Side-chain replacements in a minibinder against a histidine phosphatase family protein

The target, a histidine phosphatase family protein from Lactobacillaceae: MIHFYLVRHGQTRLNRSRRLQGTTNSPLTKKGIRMAKRLGKELENIRFEAVYTSDLQRTQETARYILAENKQGYPPIYSDPDLRELSFGKFEEANNFTMVPTALRTLGLRKILRAFANEEHVSELTELFRTMDGEEEIETSVHLEQRFTRALKTIACEYEGKDCNILIVTHGLILSNFLESLNGDVPLFLVDNSRASRVDYADGKFEIIYINQLKQEENRA

The 94-residue starting binder: GEELIFSIEIPIDEDETLRFEIYRLSDDELKVRVRRSSGGTATFSFDLEKQSIEVDLDFNSSDYLYHLPNLADADLSDEVQYAIAQVFFYFLTE

Co-folded model of the target and the binder:
């Protein structure tokens, strides 16, 4: 059985300045580093067989800060572009003063609010950005889910027959979208920076153990 | 001073309500105040000319916004729609 520990990277400069951040990278903030270290201490007694990040620097930085606190060792760290965030296309680095007028003009508030009321609100959010973009440059929620699932299954194949823990450091929308595809109870505004979700994998099936935890249930025992 | 342009009170639990208020401070300044009946206030101040957002959060206000989609069918002014959208997109850019 593979125990996936799925983490959204720490807070970045673009997060703090309230600018949309997909494939555009920015460095972790001081708070982002502090919270990554805090999560590392919560996970300090977990032996990870390997760590996988996206190919975006903010996930690699977060992984290093988490592992620096680990008492069980420093496993190899690999990058996988299939773990990268949704590209927001022309809205990369956009702030609210750009996005809100565009969203109201192209969607209207009714469509925005109904998307957030939907049972599949993360998938609906992806569709809102696609509609605002108008040119279909933004990935579908299905494709986003499929590449993340493919990445995890590929990793699971490398550890077939083992009972081990794998740390995955990825991004807010892609992780939330994956968890929603498993019928997870995902926060309205996505999983938080530097929090862990655990998903177990065996025999082609994923099982959500917990979502978006500040404190790990295993570490409390 | 500030002019109250929209107010709604939303039940969010058996014993708890959420009060959502929107104020006009000037032609270019809006304020959104969200208050939980058990205590705590979140304030969002938007300056359209300076393109700035200032936020003062006494509690985790994202959980309260779960109940605002109930306004989807309301007849809202353009200023109120703008203010509500600003609050939602504020949390999306986190």

The site was a largely hydrophobic helical surface of the target, from Asn96 to Ala117, flanked by loops carrying Arg18 and Phe189. The binder laid its second helix across it, while its first helix reached target Leu113, Leu188 and Phe189, and a strand met target Phe97. All structures and binding effects here are model predictions, not experimental findings.

The first design made the replacement Ala72Arg in the first helix, where alanine rested against target Leu113 and its backbone hydrogen-bonded to target Arg110. As a result, much predicted affinity was lost. The arginine only grazed Arg110, and binder Pro69 lost its packing. A long cation probably fitted poorly beside the target's own arginines.

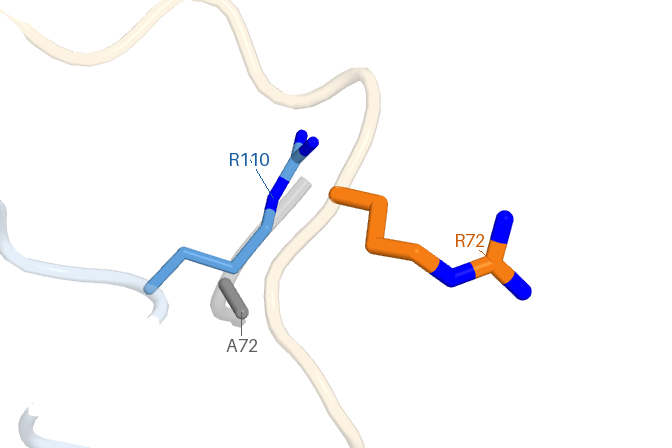
Ala72Arg near target Arg110, with the old binder laid onto the new pose; old side chains are gray, new ones orange and target residues blue. Dashes in these pictures mark polar contacts in a single prediction; the text goes by what most predictions agree on, which may be fewer bonds.

The next design combined Leu76Phe, Tyr82Lys and Tyr90Gln. Loop residue Leu76 had brushed target Leu109; on the second helix, Tyr82 had covered target Val100 and Leu104, and Tyr90 had packed and hydrogen-bonded with target Arg18. The modelled bond with the target was far weaker than in the running best. No reliable pose emerged. Putting a charge on a hydrophobic patch or removing the ring beside Arg18 could each have been responsible.

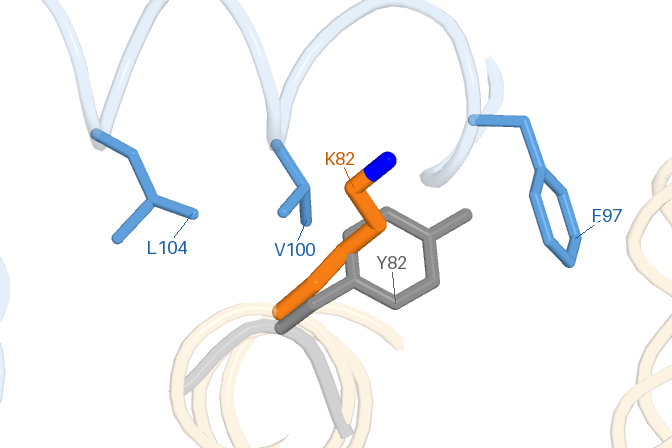
Tyr82Lys with target Phe97, Val100 and Leu104.

Asp47Tyr changed a strand residue that lay just within reach of target Phe97. Against the running best, predicted binding was a tie. The tyrosine came no closer to real packing, so the position seemed too peripheral to exploit a ring.

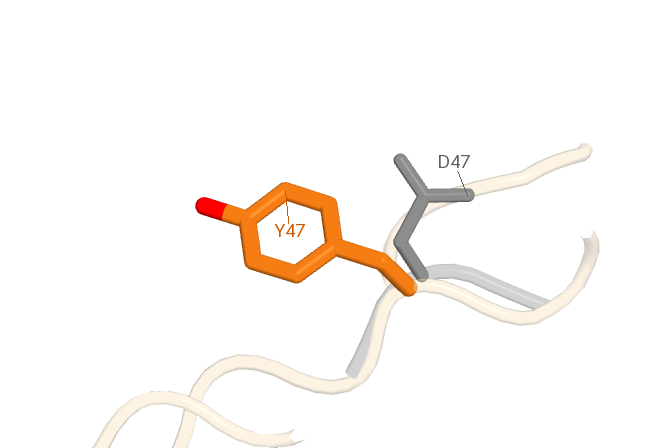
Asp47Tyr, with no target residue close enough to be drawn.

Gln51Tyr came with Leu68Met. Gln51, on a strand, had rested on target Phe97, and Leu68, in the first helix, had skimmed target Leu113. Computed binding was greatly weakened. Both new side chains packed on those same partners, but binder Ala72 slipped off Leu113 and Tyr82 off target Leu104. The binder may have been reseated less favorably, though by which replacement was unclear.

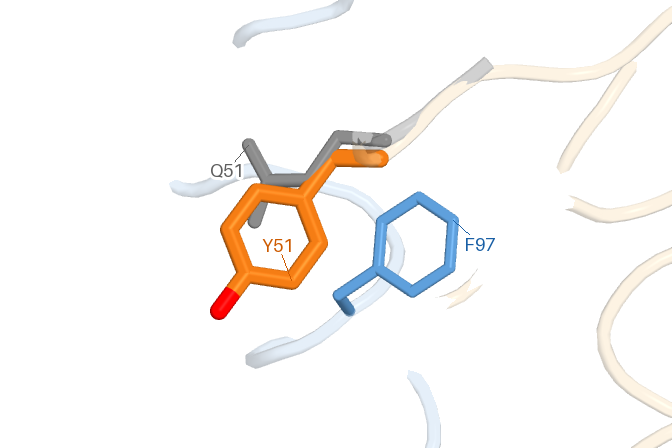
Gln51Tyr beside target Phe97, with the old binder laid onto the new pose.

Pro69Ala altered the first helix where proline lay against target Leu113 and Ala117. With this replacement, predicted affinity was gained, and the design became the running best. Alanine kept only Leu113, which binder Ile84 now reached too. Proline lacks the amide hydrogen that helices use for backbone bonding, so alanine may have let this helix settle better.

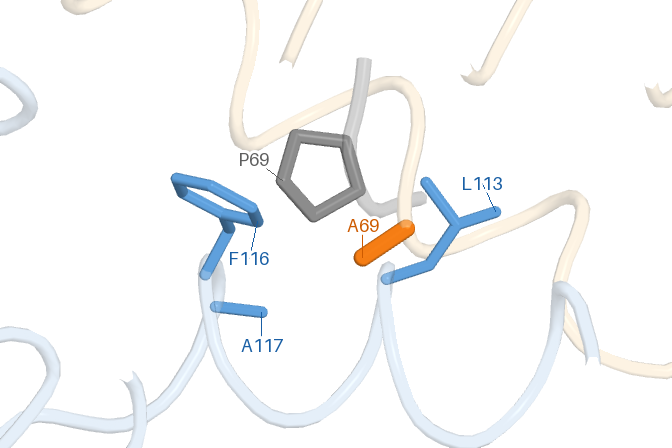
Pro69Ala with target Leu113, Phe116 and Ala117.

Asp47Phe, Tyr82Met and Glu94Asp followed together. Asp47 had been marginal to target Phe97, Tyr82 had lain on target Val100 and Leu104, and terminal Glu94 had hovered near target Arg8, Asn15 and Arg18. The predicted bond was about as strong as in the running best, and the replacements were dropped. All the new side chains made only glancing contact. Close aromatic packing at position 82 was apparently dispensable, at least with a nonpolar substitute.

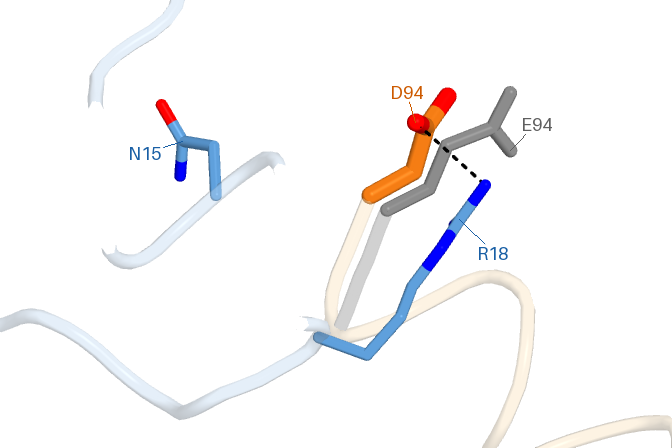
Glu94Asp with target Asn15 and Arg18.

Ile53Met was paired with Leu68His. Strand residue Ile53 had packed against target Asn96 and Phe97, while Leu68 had only skimmed target Leu113. In predicted binding, the running best held a large advantage. Methionine scarcely reached the isoleucine's partners, histidine found no stable contact, and binder Ser62 and Leu65 left target Phe189. Both designs that replaced Leu68 had fared badly, hinting at a role in seating the first helix, but neither changed it alone.

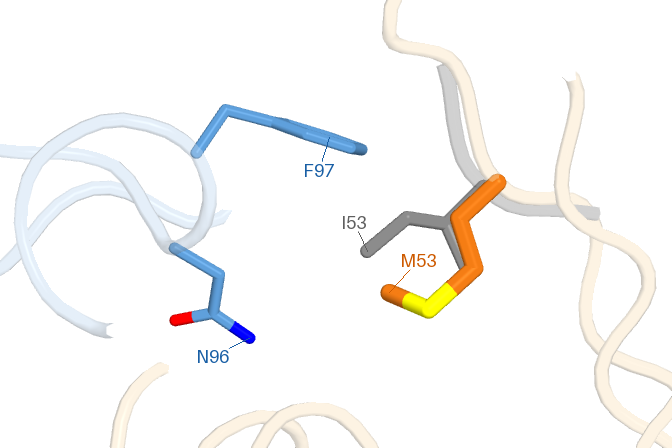
Ile53Met with target Asn96 and Phe97.

Next came Ser52Thr and Thr93Leu. Ser52 sat on a strand at the fringe of target Phe97, and Thr93, ending the second helix, touched target Arg18 and Leu20. Computed binding improved, and both replacements joined the running best. Thr52 stayed marginal, whereas Leu93 kept the old partners and added target Asn95 and Asn96. Fuller packing by the larger leucine was the likelier cause, although threonine also suits strands and the two were not separated.

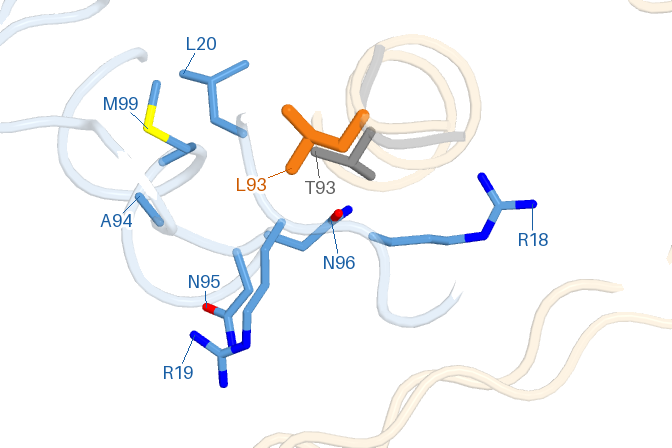
Thr93Leu among target Arg18, Leu20, Asn95, Asn96 and Met99.

Ser61Lys and Tyr66Ile changed a loop serine with no lasting target contact and a first-helix tyrosine then resting on target Ala117. Predicted affinity was neither gained nor lost, and the running best stood. Lys61 found no partner, while Ile66 touched target Phe116, Ala117 and Leu188. Binder Leu92 meanwhile left target Leu125, so the packing may simply have been redistributed.

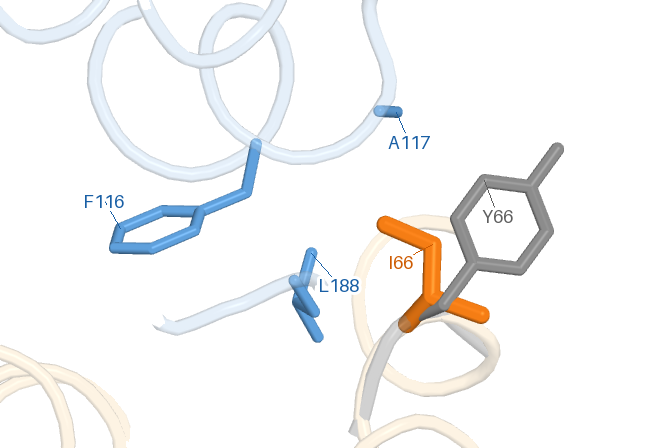
Tyr66Ile with target Phe116, Ala117 and Leu188.

Leu65Ile, Ala85Arg and Phe89Tyr were made together. Leu65, in the first helix, had packed on target Phe189; in the second, Ala85 faced target Val100 and Leu104, and Phe89 lay among target Met99, Val100 and Ala103. The modelled bond was far weaker than in the running best. The complex had no dependable pose. Arginine in an alanine-sized hydrophobic space was an obvious suspect, but the added hydroxyl at 89 or altered branching at 65 could have contributed.

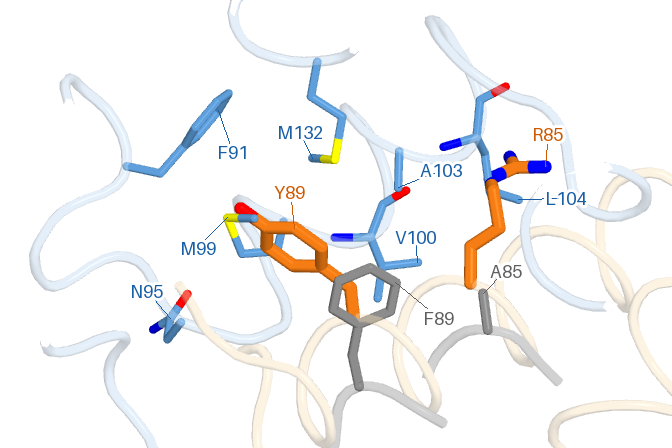
Phe89Tyr and Ala85Arg near target Met99, Val100, Ala103 and Leu104, with the variant laid onto the earlier design's pose.

Another design combined Arg36Ala, Ser61Lys and Ser62Arg. Strand residue Arg36 and loop residue Ser61 had no steady partners on the target, while Ser62, in the first helix, touched target Phe189. The predicted advantage went to the variant, which became the running best with all three replacements. Arg62 kept Phe189 and formed a salt bridge with target Asp192, and neighboring Asp63 gained a hydrogen bond to the backbone of target Leu188. Ala36 and Lys61 stayed out of contact, making arginine the plausible source, though it was never tested alone.

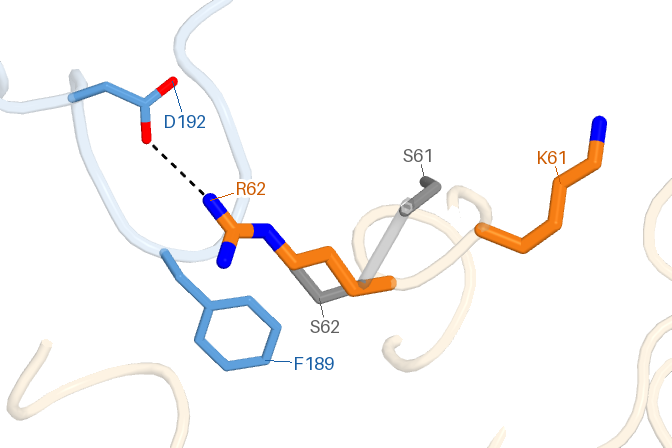
Ser62Arg and Ser61Lys with target Phe189 and Asp192.

Asp63Ala replaced the aspartate that packed on target Leu188 and hydrogen-bonded to its backbone. Computed binding was essentially unchanged, and aspartate was retained. Alanine barely reached Leu188, and binder Tyr66 lost it too. The hydrogen bond had probably been worth little more than the bonds to water it displaced.

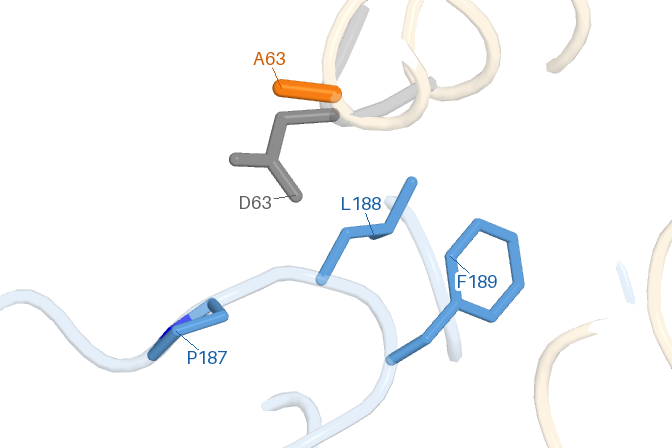
Asp63Ala with target Pro187, Leu188 and Phe189.

Arg62Asn came with Ala85Lys. Arg62 had engaged target Phe189 and Asp192, and Ala85 had sat against target Val100 and Leu104. As a result of the pair, a great deal of predicted affinity was lost. No convincing pose was found. Earlier designs had docked with only serine at 62, whereas both with a long cation at 85 lacked a reliable pose, which pointed toward lysine without isolating it.

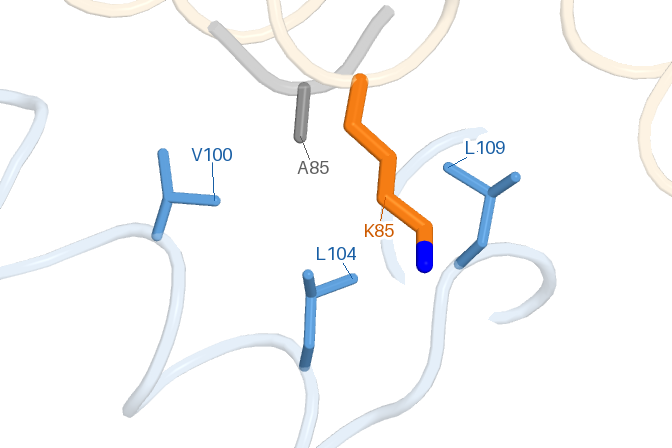
Ala85Lys with target Val100, Leu104 and Leu109.

Leu65Gln changed only the first-helix leucine lying on target Phe189. The predicted bond was much weaker than in the running best. Glutamine packed on target Leu188 instead, and binder Arg62 also came off Phe189. A polar amide was presumably a poor substitute for leucine against that ring, and its neighbors suffered with it.

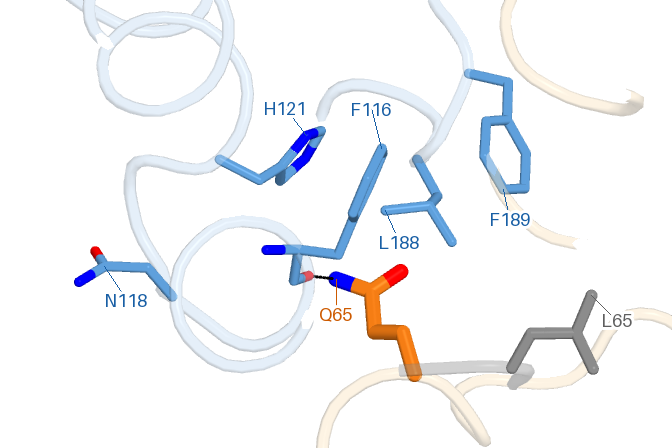
Leu65Gln with target Phe116, Leu188 and Phe189.

Asp73Ser replaced the loop aspartate that formed salt bridges with target Arg110 and Arg114. Predicted binding was a tie, leaving the running best in place. Serine merely grazed Arg110. Solvent-exposed ion pairs often contribute little, and losing these probably did not explain the earlier setbacks in which the Arg114 bridge broke.

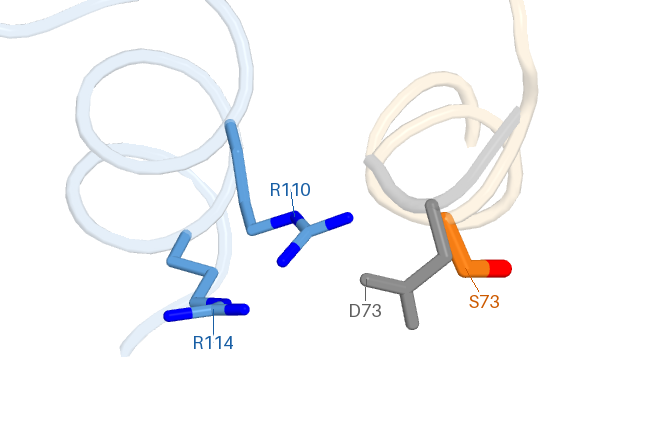
Asp73Ser with target Arg110 and Arg114.

Ile84Lys was combined with Glu94Met. Ile84, in the second helix, had packed on target Leu109, while Glu94 lay against target Arg18 and hydrogen-bonded through its backbone to target Arg8. Computed binding was greatly weakened. Lys84 shifted to target Leu113, Met94 made only fleeting contacts, and binder Ala72 and Asp73 lost their hold on target Arg110. Adding a cation to the hydrophobic face and removing an acidic side chain near target arginines were both credible causes.

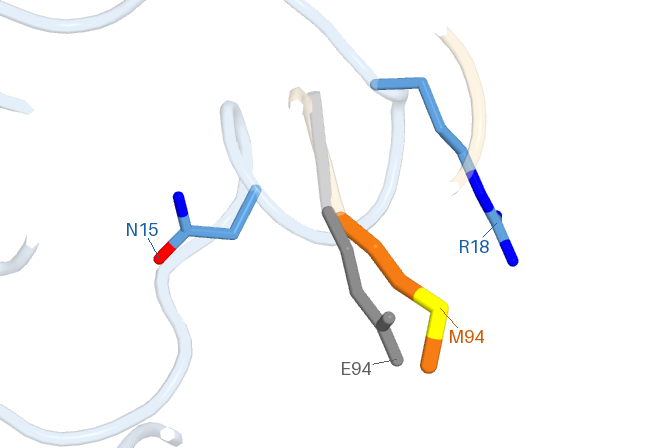
Glu94Met with target Asn15 and Arg18.

The best design overall carried Arg36Ala, Ser52Thr, Ser61Lys, Ser62Arg, Pro69Ala and Thr93Leu. It was predicted to bind far better than the starting binder, with a confidently modelled interface.

Its sequence: GEELIFSIEIPIDEDETLRFEIYRLSDDELKVRVRASSGGTATFSFDLEKQTIEVDLDFNKRDYLYHLANLADADLSDEVQYAIAQVFFYFLLE

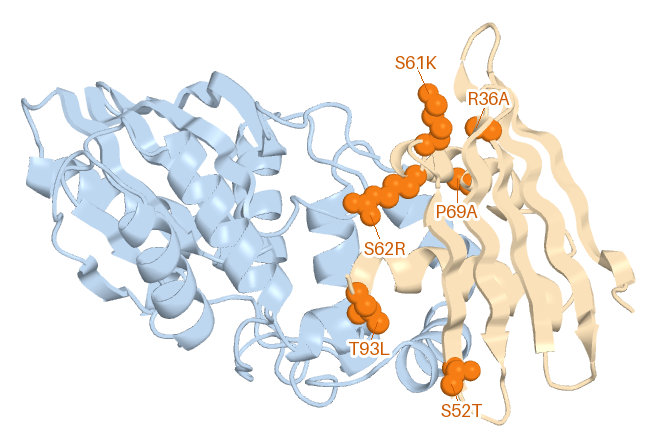
The final complex, with the target pale blue, the binder pale orange and side chains that differ from the start as orange spheres.

For this target, the predictions favor a hydrophobic second helix: Ile84 on target Leu109, a small Ala85 against target Val100 and Leu104, Phe89 beside target Met99 and Ala103, and Leu93 reaching from target Arg18 to Asn96. Binder Phe88, Phe91 and Leu92 also packed on the target, and Gln86 hydrogen-bonded to target Asn96, but these were never varied. In the first helix, the predictions favor leucine at 65 on target Phe189, alanine at 69 and 72 near target Leu113 and Arg110, and probably arginine at 62 to reach target Asp192.

They argue against arginine at 72 and glutamine at 65 and, less directly because other replacements came along, against long cations at 82, 84 and 85 or disturbing Gln51, Ile53 and Leu68. Position 47 and the polar contacts of Asp63 and Asp73 mattered little to predicted binding, which seemed to rest mainly on well-fitted nonpolar packing.